The target is a type II toxin-antitoxin system HicA family toxin from Methanosarcinales.

Target sequence (residues carry no prefix): MRRKRTSFRSYKTREIESALVKKGFVEDRKRGHKHYIYYYNGKKMEISTIVSHGVKEYGRDLIMEMKRQLFLTRPQFDNLVQCPLTKEELREIYKKKGRLPTT

Starting antibody Fv (heavy chain H: and light chain L:, each numbered sequentially): VH: QVQLQQSGPRLVRPSQTLSLTCAISGDSISSGHPFHSWIRQSPSRGLEWLGRTALFFGGKNDYAVSVKSRITVNPDTSRNQFTLQLNSVTPEDTALYYCARRVLEVTPDEEDKFYWGQGTLVTVSS VL: QSALTQPASVSGSPGQSITISCTGTSSVVEEFEDVSWYQQHPDKAPKVLLYEVSERLSGVSSRFSGSKSGNTASLTISGLQAEDQADYHCSSYDINPKFVFGGGTKLTVL

All structures and binding outcomes here are computed predictions, not measurements.

## Candidate 1

How does H:F56Y affect the thermodynamic favourability of binding?

It is predicted to stay about the same, so the starting design remains the template. In CDR-H2, H:Phe56 rests against Leu62, whereas the more polar tyrosine meets Ser52, apparently an even trade.

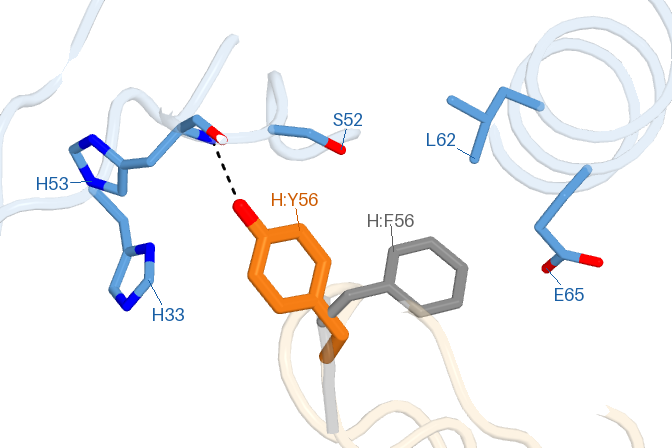
H:F56Y near Ser52 and Leu62, with the old side chain gray, the new one orange and target residues blue. These views use one predicted model apiece and draw its polar contacts as dashes; the text follows the consensus of the predictions, so the two can differ.

## Candidate 2

Would H:V106L make this a worse binder or a better one?

Worse, by prediction. H:Val106 in CDR-H3 contacts Leu62, and the leucine variant cannot be placed reliably. A longer side chain that branches farther from the backbone may fit poorly.

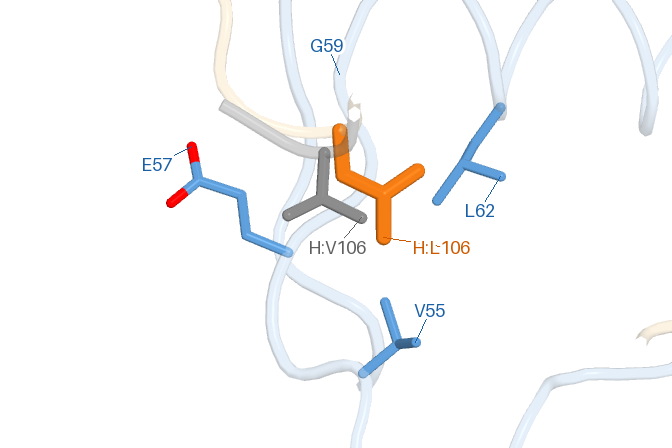
H:V106L laid onto the template's pose, beside Val55, Gly59 and Leu62.

## Candidate 3

Does H:F57L weaken or strengthen binding?

It strengthens predicted binding and is carried forward. H:Phe57 in CDR-H2 lies against Ile50, Glu65 and Gln69, while leucine keeps only Ile50, and H:Val106 loses its contact with Leu62. These losses do not explain the gain, though leucine may suit the nonpolar Ile50 without crowding the polar residues nearby.

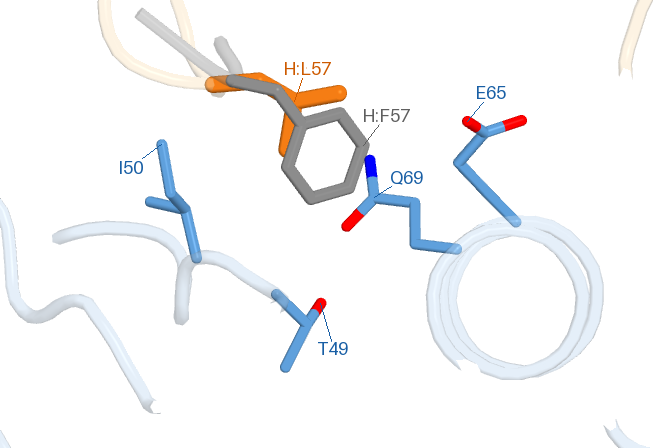
H:F57L beside Ile50, Glu65 and Gln69.

## Candidate 4

Do H:L104V and L:E55K damage the interface?

Yes, predicted binding suffers greatly. In the template, H:Leu104 sits against the helical residues Asp61 and Leu62, and L:Glu55 in CDR-L2 forms a salt bridge with Arg60. The variant has no dependable pose, so shorter reach, reversed charge or both could be responsible.

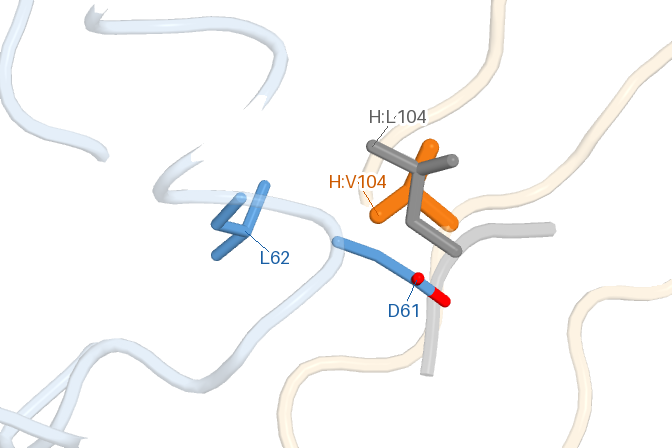
H:L104V beside Asp61 and Leu62.

## Candidate 5

What happens to the favourability of binding with H:L55N and L:R56D?

It is predicted to fall. H:Leu55 in CDR-H2 only grazes the target's His33, and asparagine finds no lasting partner. In CDR-L2, aspartate relieves a like-charge pairing with Arg2 and trades a hydrogen bond there for one to the Lys4 backbone. H:Leu57 also loses Ile50, which may contribute, but neither change can be blamed alone.

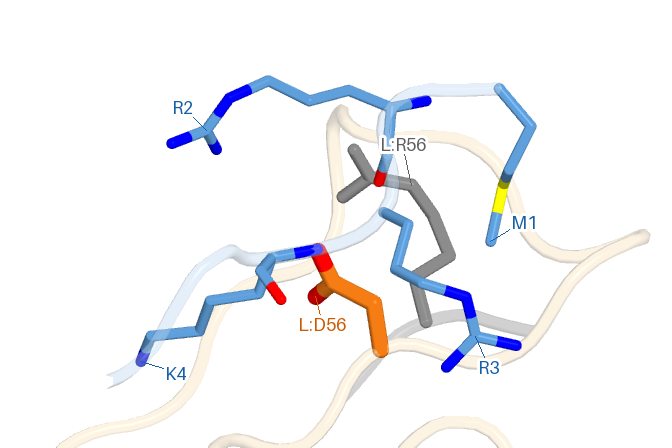
L:R56D near Arg2 and Lys4.

## Candidate 6

Hypothetically, would H:L57T with L:L57Q make binding worse or better?

Worse, as modelled. Threonine merely brushes Ile50, where H:Leu57 sits snugly, and L:Gln57 gives up a faint contact with Arg2. Lost hydrophobic packing on Ile50 is a plausible cause, although the changes are not tested separately.

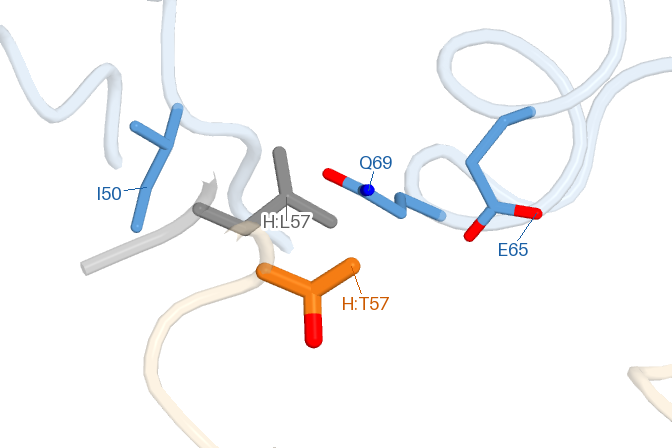
H:L57T beside Ile50, Glu65 and Gln69.

## Candidate 7

Is binding weakened or strengthened by H:L104H?

It is predicted to weaken sharply. Leucine lies against Asp61 and Leu62, and with histidine no trustworthy pose emerges. This lone change suggests that the helix surface suits an aliphatic side chain far better than a polar ring.

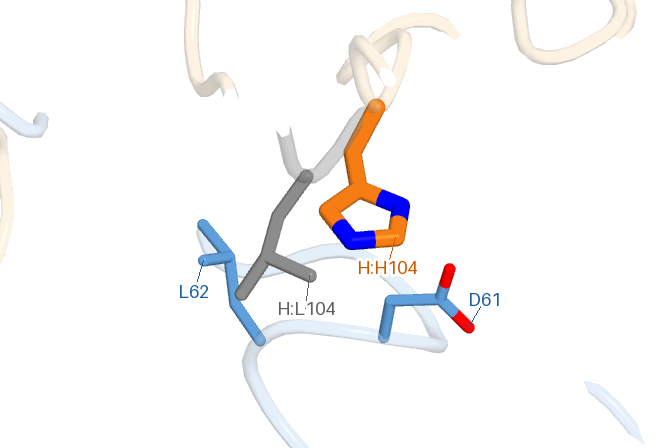
H:L104H beside Asp61 and Leu62.

## Candidate 8

Can you tell whether H:E105G and L:E31N damage the interface?

They likely benefit binding, and both join the template. Glycine removes an acid that presses against the like-charged Asp61. In CDR-L1, asparagine hydrogen-bonds to Lys67, which L:Glu31 hardly reaches.

H:Val106 also regains Leu62 and bonds backbone to backbone with Gly59, while L:Glu33 bonds to the Arg74 backbone. Reduced repulsion may let CDR-H3 settle, but the credit cannot be divided.

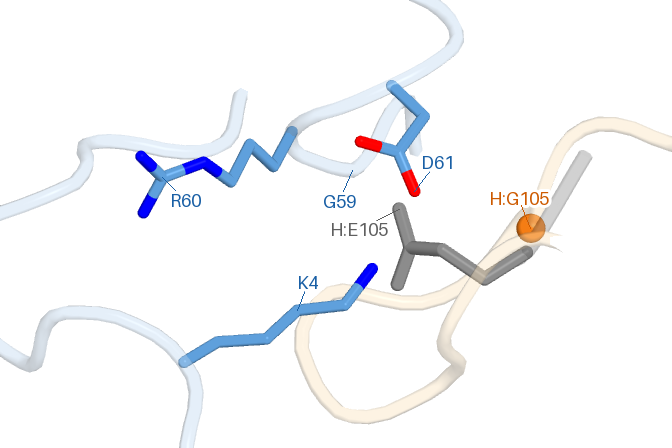
H:E105G near Gly59, Arg60 and Asp61.

## Candidate 9

How is the favourability of binding affected by H:L104K and L:E33D?

It drops steeply in the prediction, and the pose shifts. Lysine loses the leucine's contacts with Leu62 and Glu65 and brings positive charge near Arg68. L:Asp33 keeps the salt bridge to Lys67 but, perhaps because it is shorter, misses Met64 and Arg74. Either change could be costly.

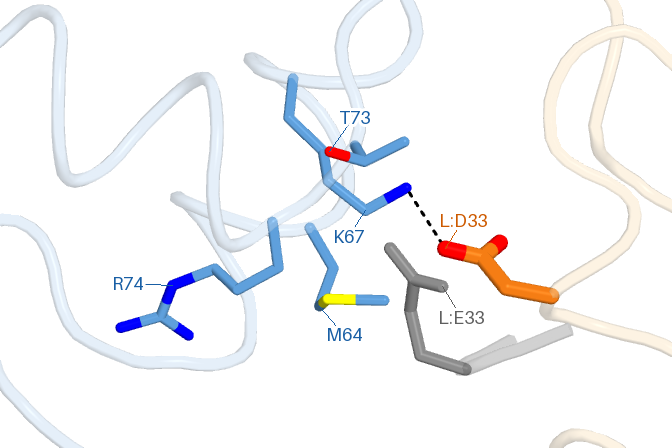
L:E33D among Met64, Lys67 and Arg74.

## Candidate 10

Would the binder be worse or better with H:V106P?

Far worse, by prediction. Valine nestles against Val55 and Leu62 and shares a backbone hydrogen bond with Gly59, and proline keeps none of this. Its ring removes the amide hydrogen and restricts the backbone, which may also explain why H:Pro108 and H:Asp112 lose contacts.

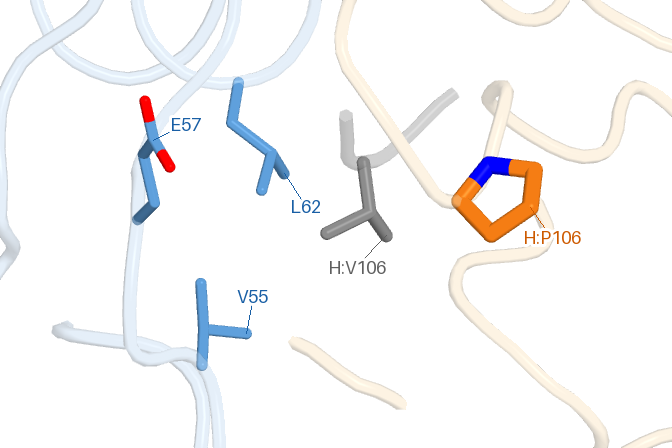
H:V106P near Val55, Glu57 and Leu62.

## Candidate 11

Do H:G105D and L:E33R weaken or strengthen binding?

They greatly weaken modelled binding. Aspartate returns an acid to the vicinity of Asp61, and arginine forfeits the hold of L:Glu33 on Lys67 and Arg74. The bond between H:Val106 and Gly59 also disappears. Both new charges seem mismatched to their surroundings.

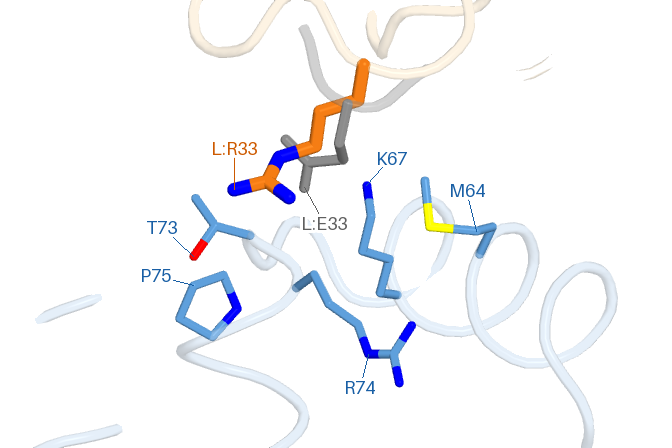
L:E33R among Met64, Lys67 and Arg74.

## Candidate 12

Does L:P97Y harm the interface?

No, binding is expected to hold, and the template is unchanged. In CDR-L3, tyrosine keeps proline's contacts with Arg68 and Phe71 and adds hydrogen bonds to the backbone of Phe71 and Leu72. Bonds lost from L:Asn31 to Lys67 and from L:Ile95 to Arg99 may cancel the gain.

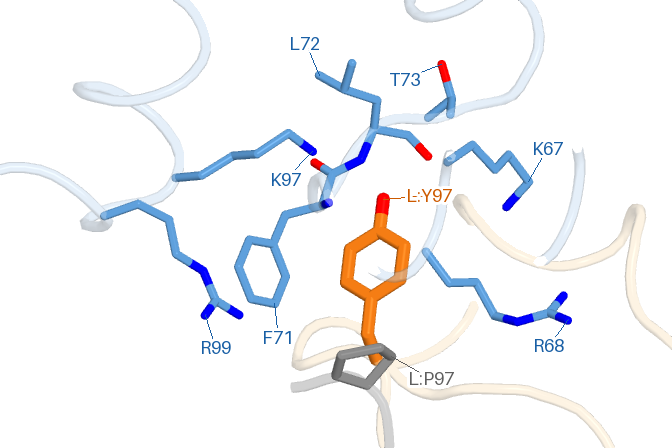
L:P97Y beside Arg68, Phe71 and Leu72.

## Candidate 13

What does L:D34G do to the favourability of binding?

It goes down in the prediction. L:Asp34 in CDR-L1 forms salt bridges with Lys67 and Arg68, which glycine cannot do, and its loop neighbours lose contacts too. L:Glu52 picks up Arg68, but apparently cannot replace an acid seated at this basic patch.

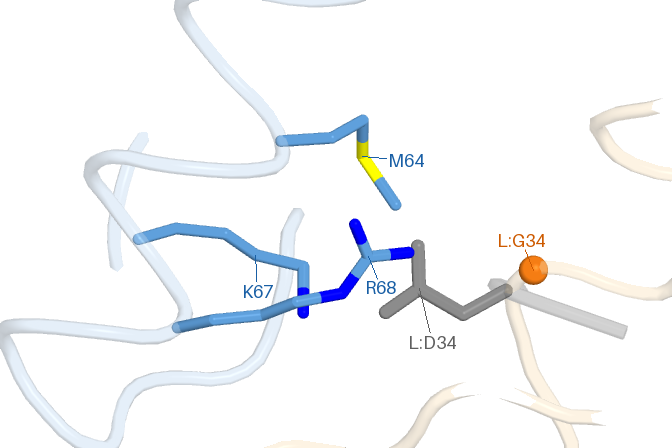
L:D34G beside Met64, Lys67 and Arg68.

## Candidate 14

Hypothetically, would H:D112S make binding worse or better?

Better, as computed, and the change enters the template. H:Asp112 in CDR-H3 holds a negative charge against Asp61. Serine instead hydrogen-bonds to that residue through both side chain and backbone, and the H:Gly105 backbone joins in. A small neutral donor seems to turn repulsion into attraction.

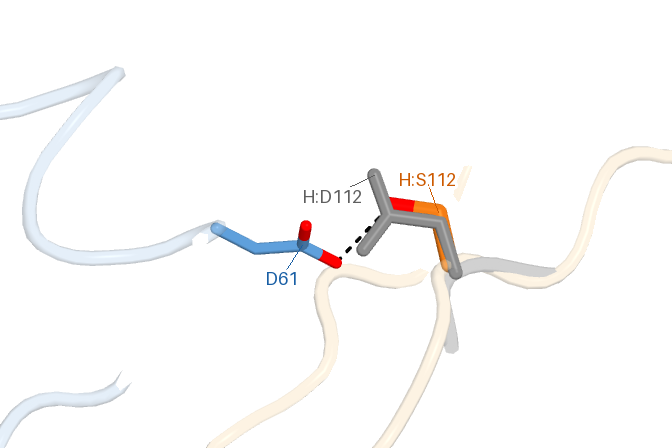
H:D112S beside Asp61.

## Candidate 15

Does H:E110D weaken or strengthen binding?

Neither; predicted binding is steady, and the template stays. H:Glu110 in CDR-H3 only skims Asp61, while the aspartate variant makes a backbone hydrogen bond to Arg5. Exchanging acids at such a lightly engaged position probably matters little.

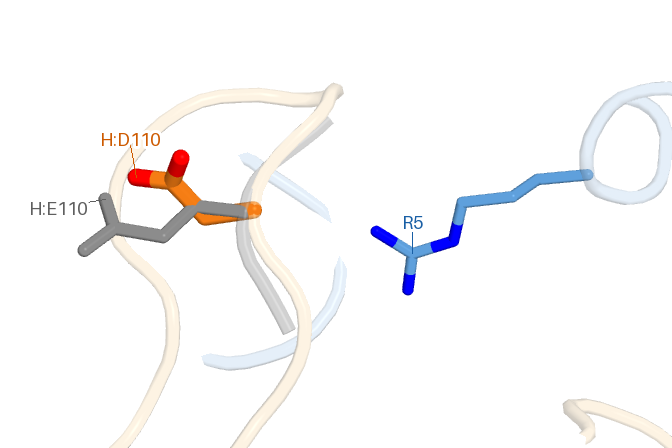
H:E110D near Arg5.

## Candidate 16

Would you expect H:V106I and L:E55K to damage the interface?

No, binding likely holds, though neither change is kept. Isoleucine retains Gly59 and Leu62, perhaps because it branches near the backbone as valine does and leucine does not. L:Lys55 loses salt bridges to Arg5 and Arg60, possibly offset by a new one between H:Arg102 and Asp61. This hints that H:L104V is the costlier change in candidate 4, although the templates differ.

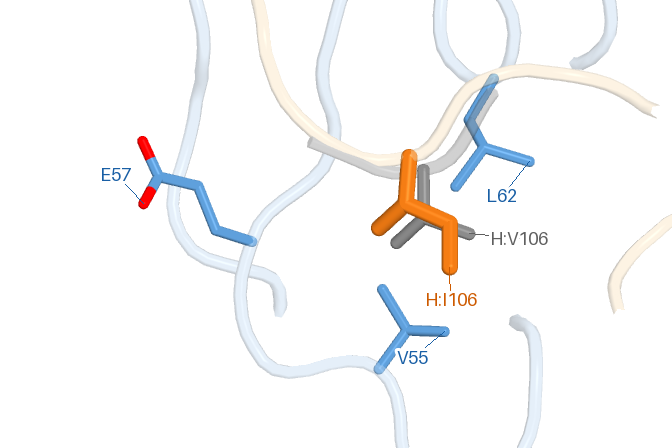
H:V106I near Val55, Glu57 and Leu62.

## Candidate 17

How do H:G105L and L:Y93G affect the favourability of binding?

It is computed to decline. H:Leu105 keeps the backbone bond to Asp61, but neighbouring H:Val106 loses its bond to Gly59. In CDR-L3, glycine replaces the tyrosine's packing against Arg68 with a backbone hydrogen bond. Added bulk in one loop or the missing ring in the other could explain the decline.

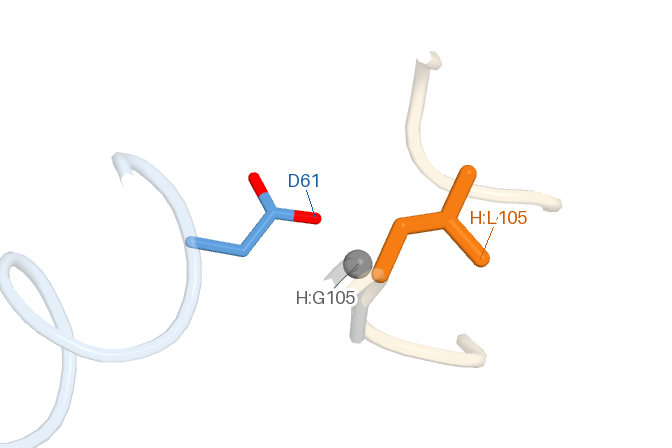
H:G105L beside Asp61.

## Candidate 18

Would H:G105H with L:E33H make a worse binder or a better one?

A much worse one, by prediction. H:His105 still bonds to Asp61 through its backbone, but L:His33 loses the Lys67 salt bridge and the Arg74 hydrogen bond. The contacts point toward the missing glutamate, without ruling out a cost from replacing glycine.

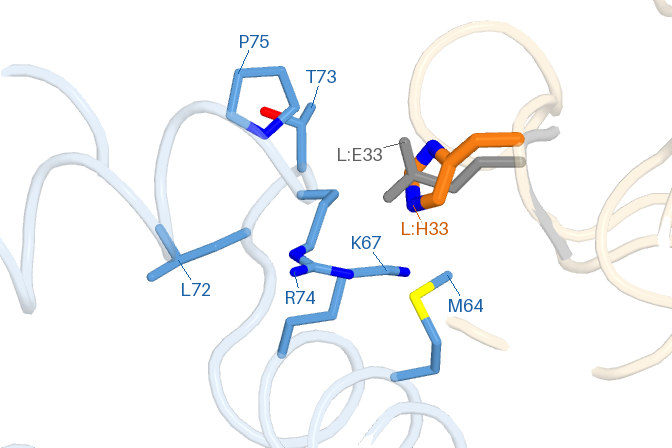
L:E33H among Met64, Lys67 and Arg74.

## What this target wants

The best design overall is candidate 14, which carries H:F57L, H:E105G, H:D112S and L:E31N. It is predicted to bind far better than the start, with a confidently modelled interface.

Final sequence: VH: QVQLQQSGPRLVRPSQTLSLTCAISGDSISSGHPFHSWIRQSPSRGLEWLGRTALFLGGKNDYAVSVKSRITVNPDTSRNQFTLQLNSVTPEDTALYYCARRVLGVTPDEESKFYWGQGTLVTVSS VL: QSALTQPASVSGSPGQSITISCTGTSSVVENFEDVSWYQQHPDKAPKVLLYEVSERLSGVSSRFSGSKSGNTASLTISGLQAEDQADYHCSSYDINPKFVFGGGTKLTVL

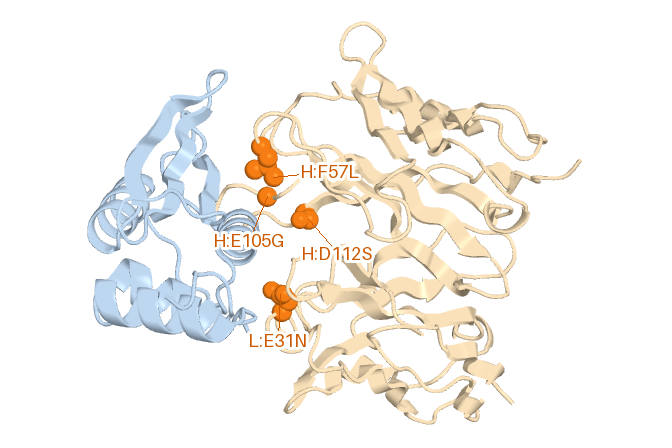
The final complex, with the target pale blue, the binder pale orange and side chains that differ from the start as orange spheres.

Around Asp61 and Leu62, the predictions favour aliphatic packing and neutral hydrogen-bond donors from CDR-H3. That means leucine at H:104, valine or perhaps isoleucine at H:106, and serine at H:112. Glycine appears to suit H:105, though it is only tested in paired changes. In CDR-H2, leucine at H:57 fits Ile50, while H:Arg52, never varied, pairs with Glu65.

Around Lys67 and Arg68, they favour light-chain acids: aspartate at L:34 and probably glutamate at L:33, whose replacements all fare much worse, though always alongside another change. L:Tyr93 and L:Pro97 supply packing against Arg68.

The predictions argue against acids pressed onto Asp61 from CDR-H3, polar or charged residues at H:104, proline or leucine at H:106, and removing the acids that face Lys67 and Arg68.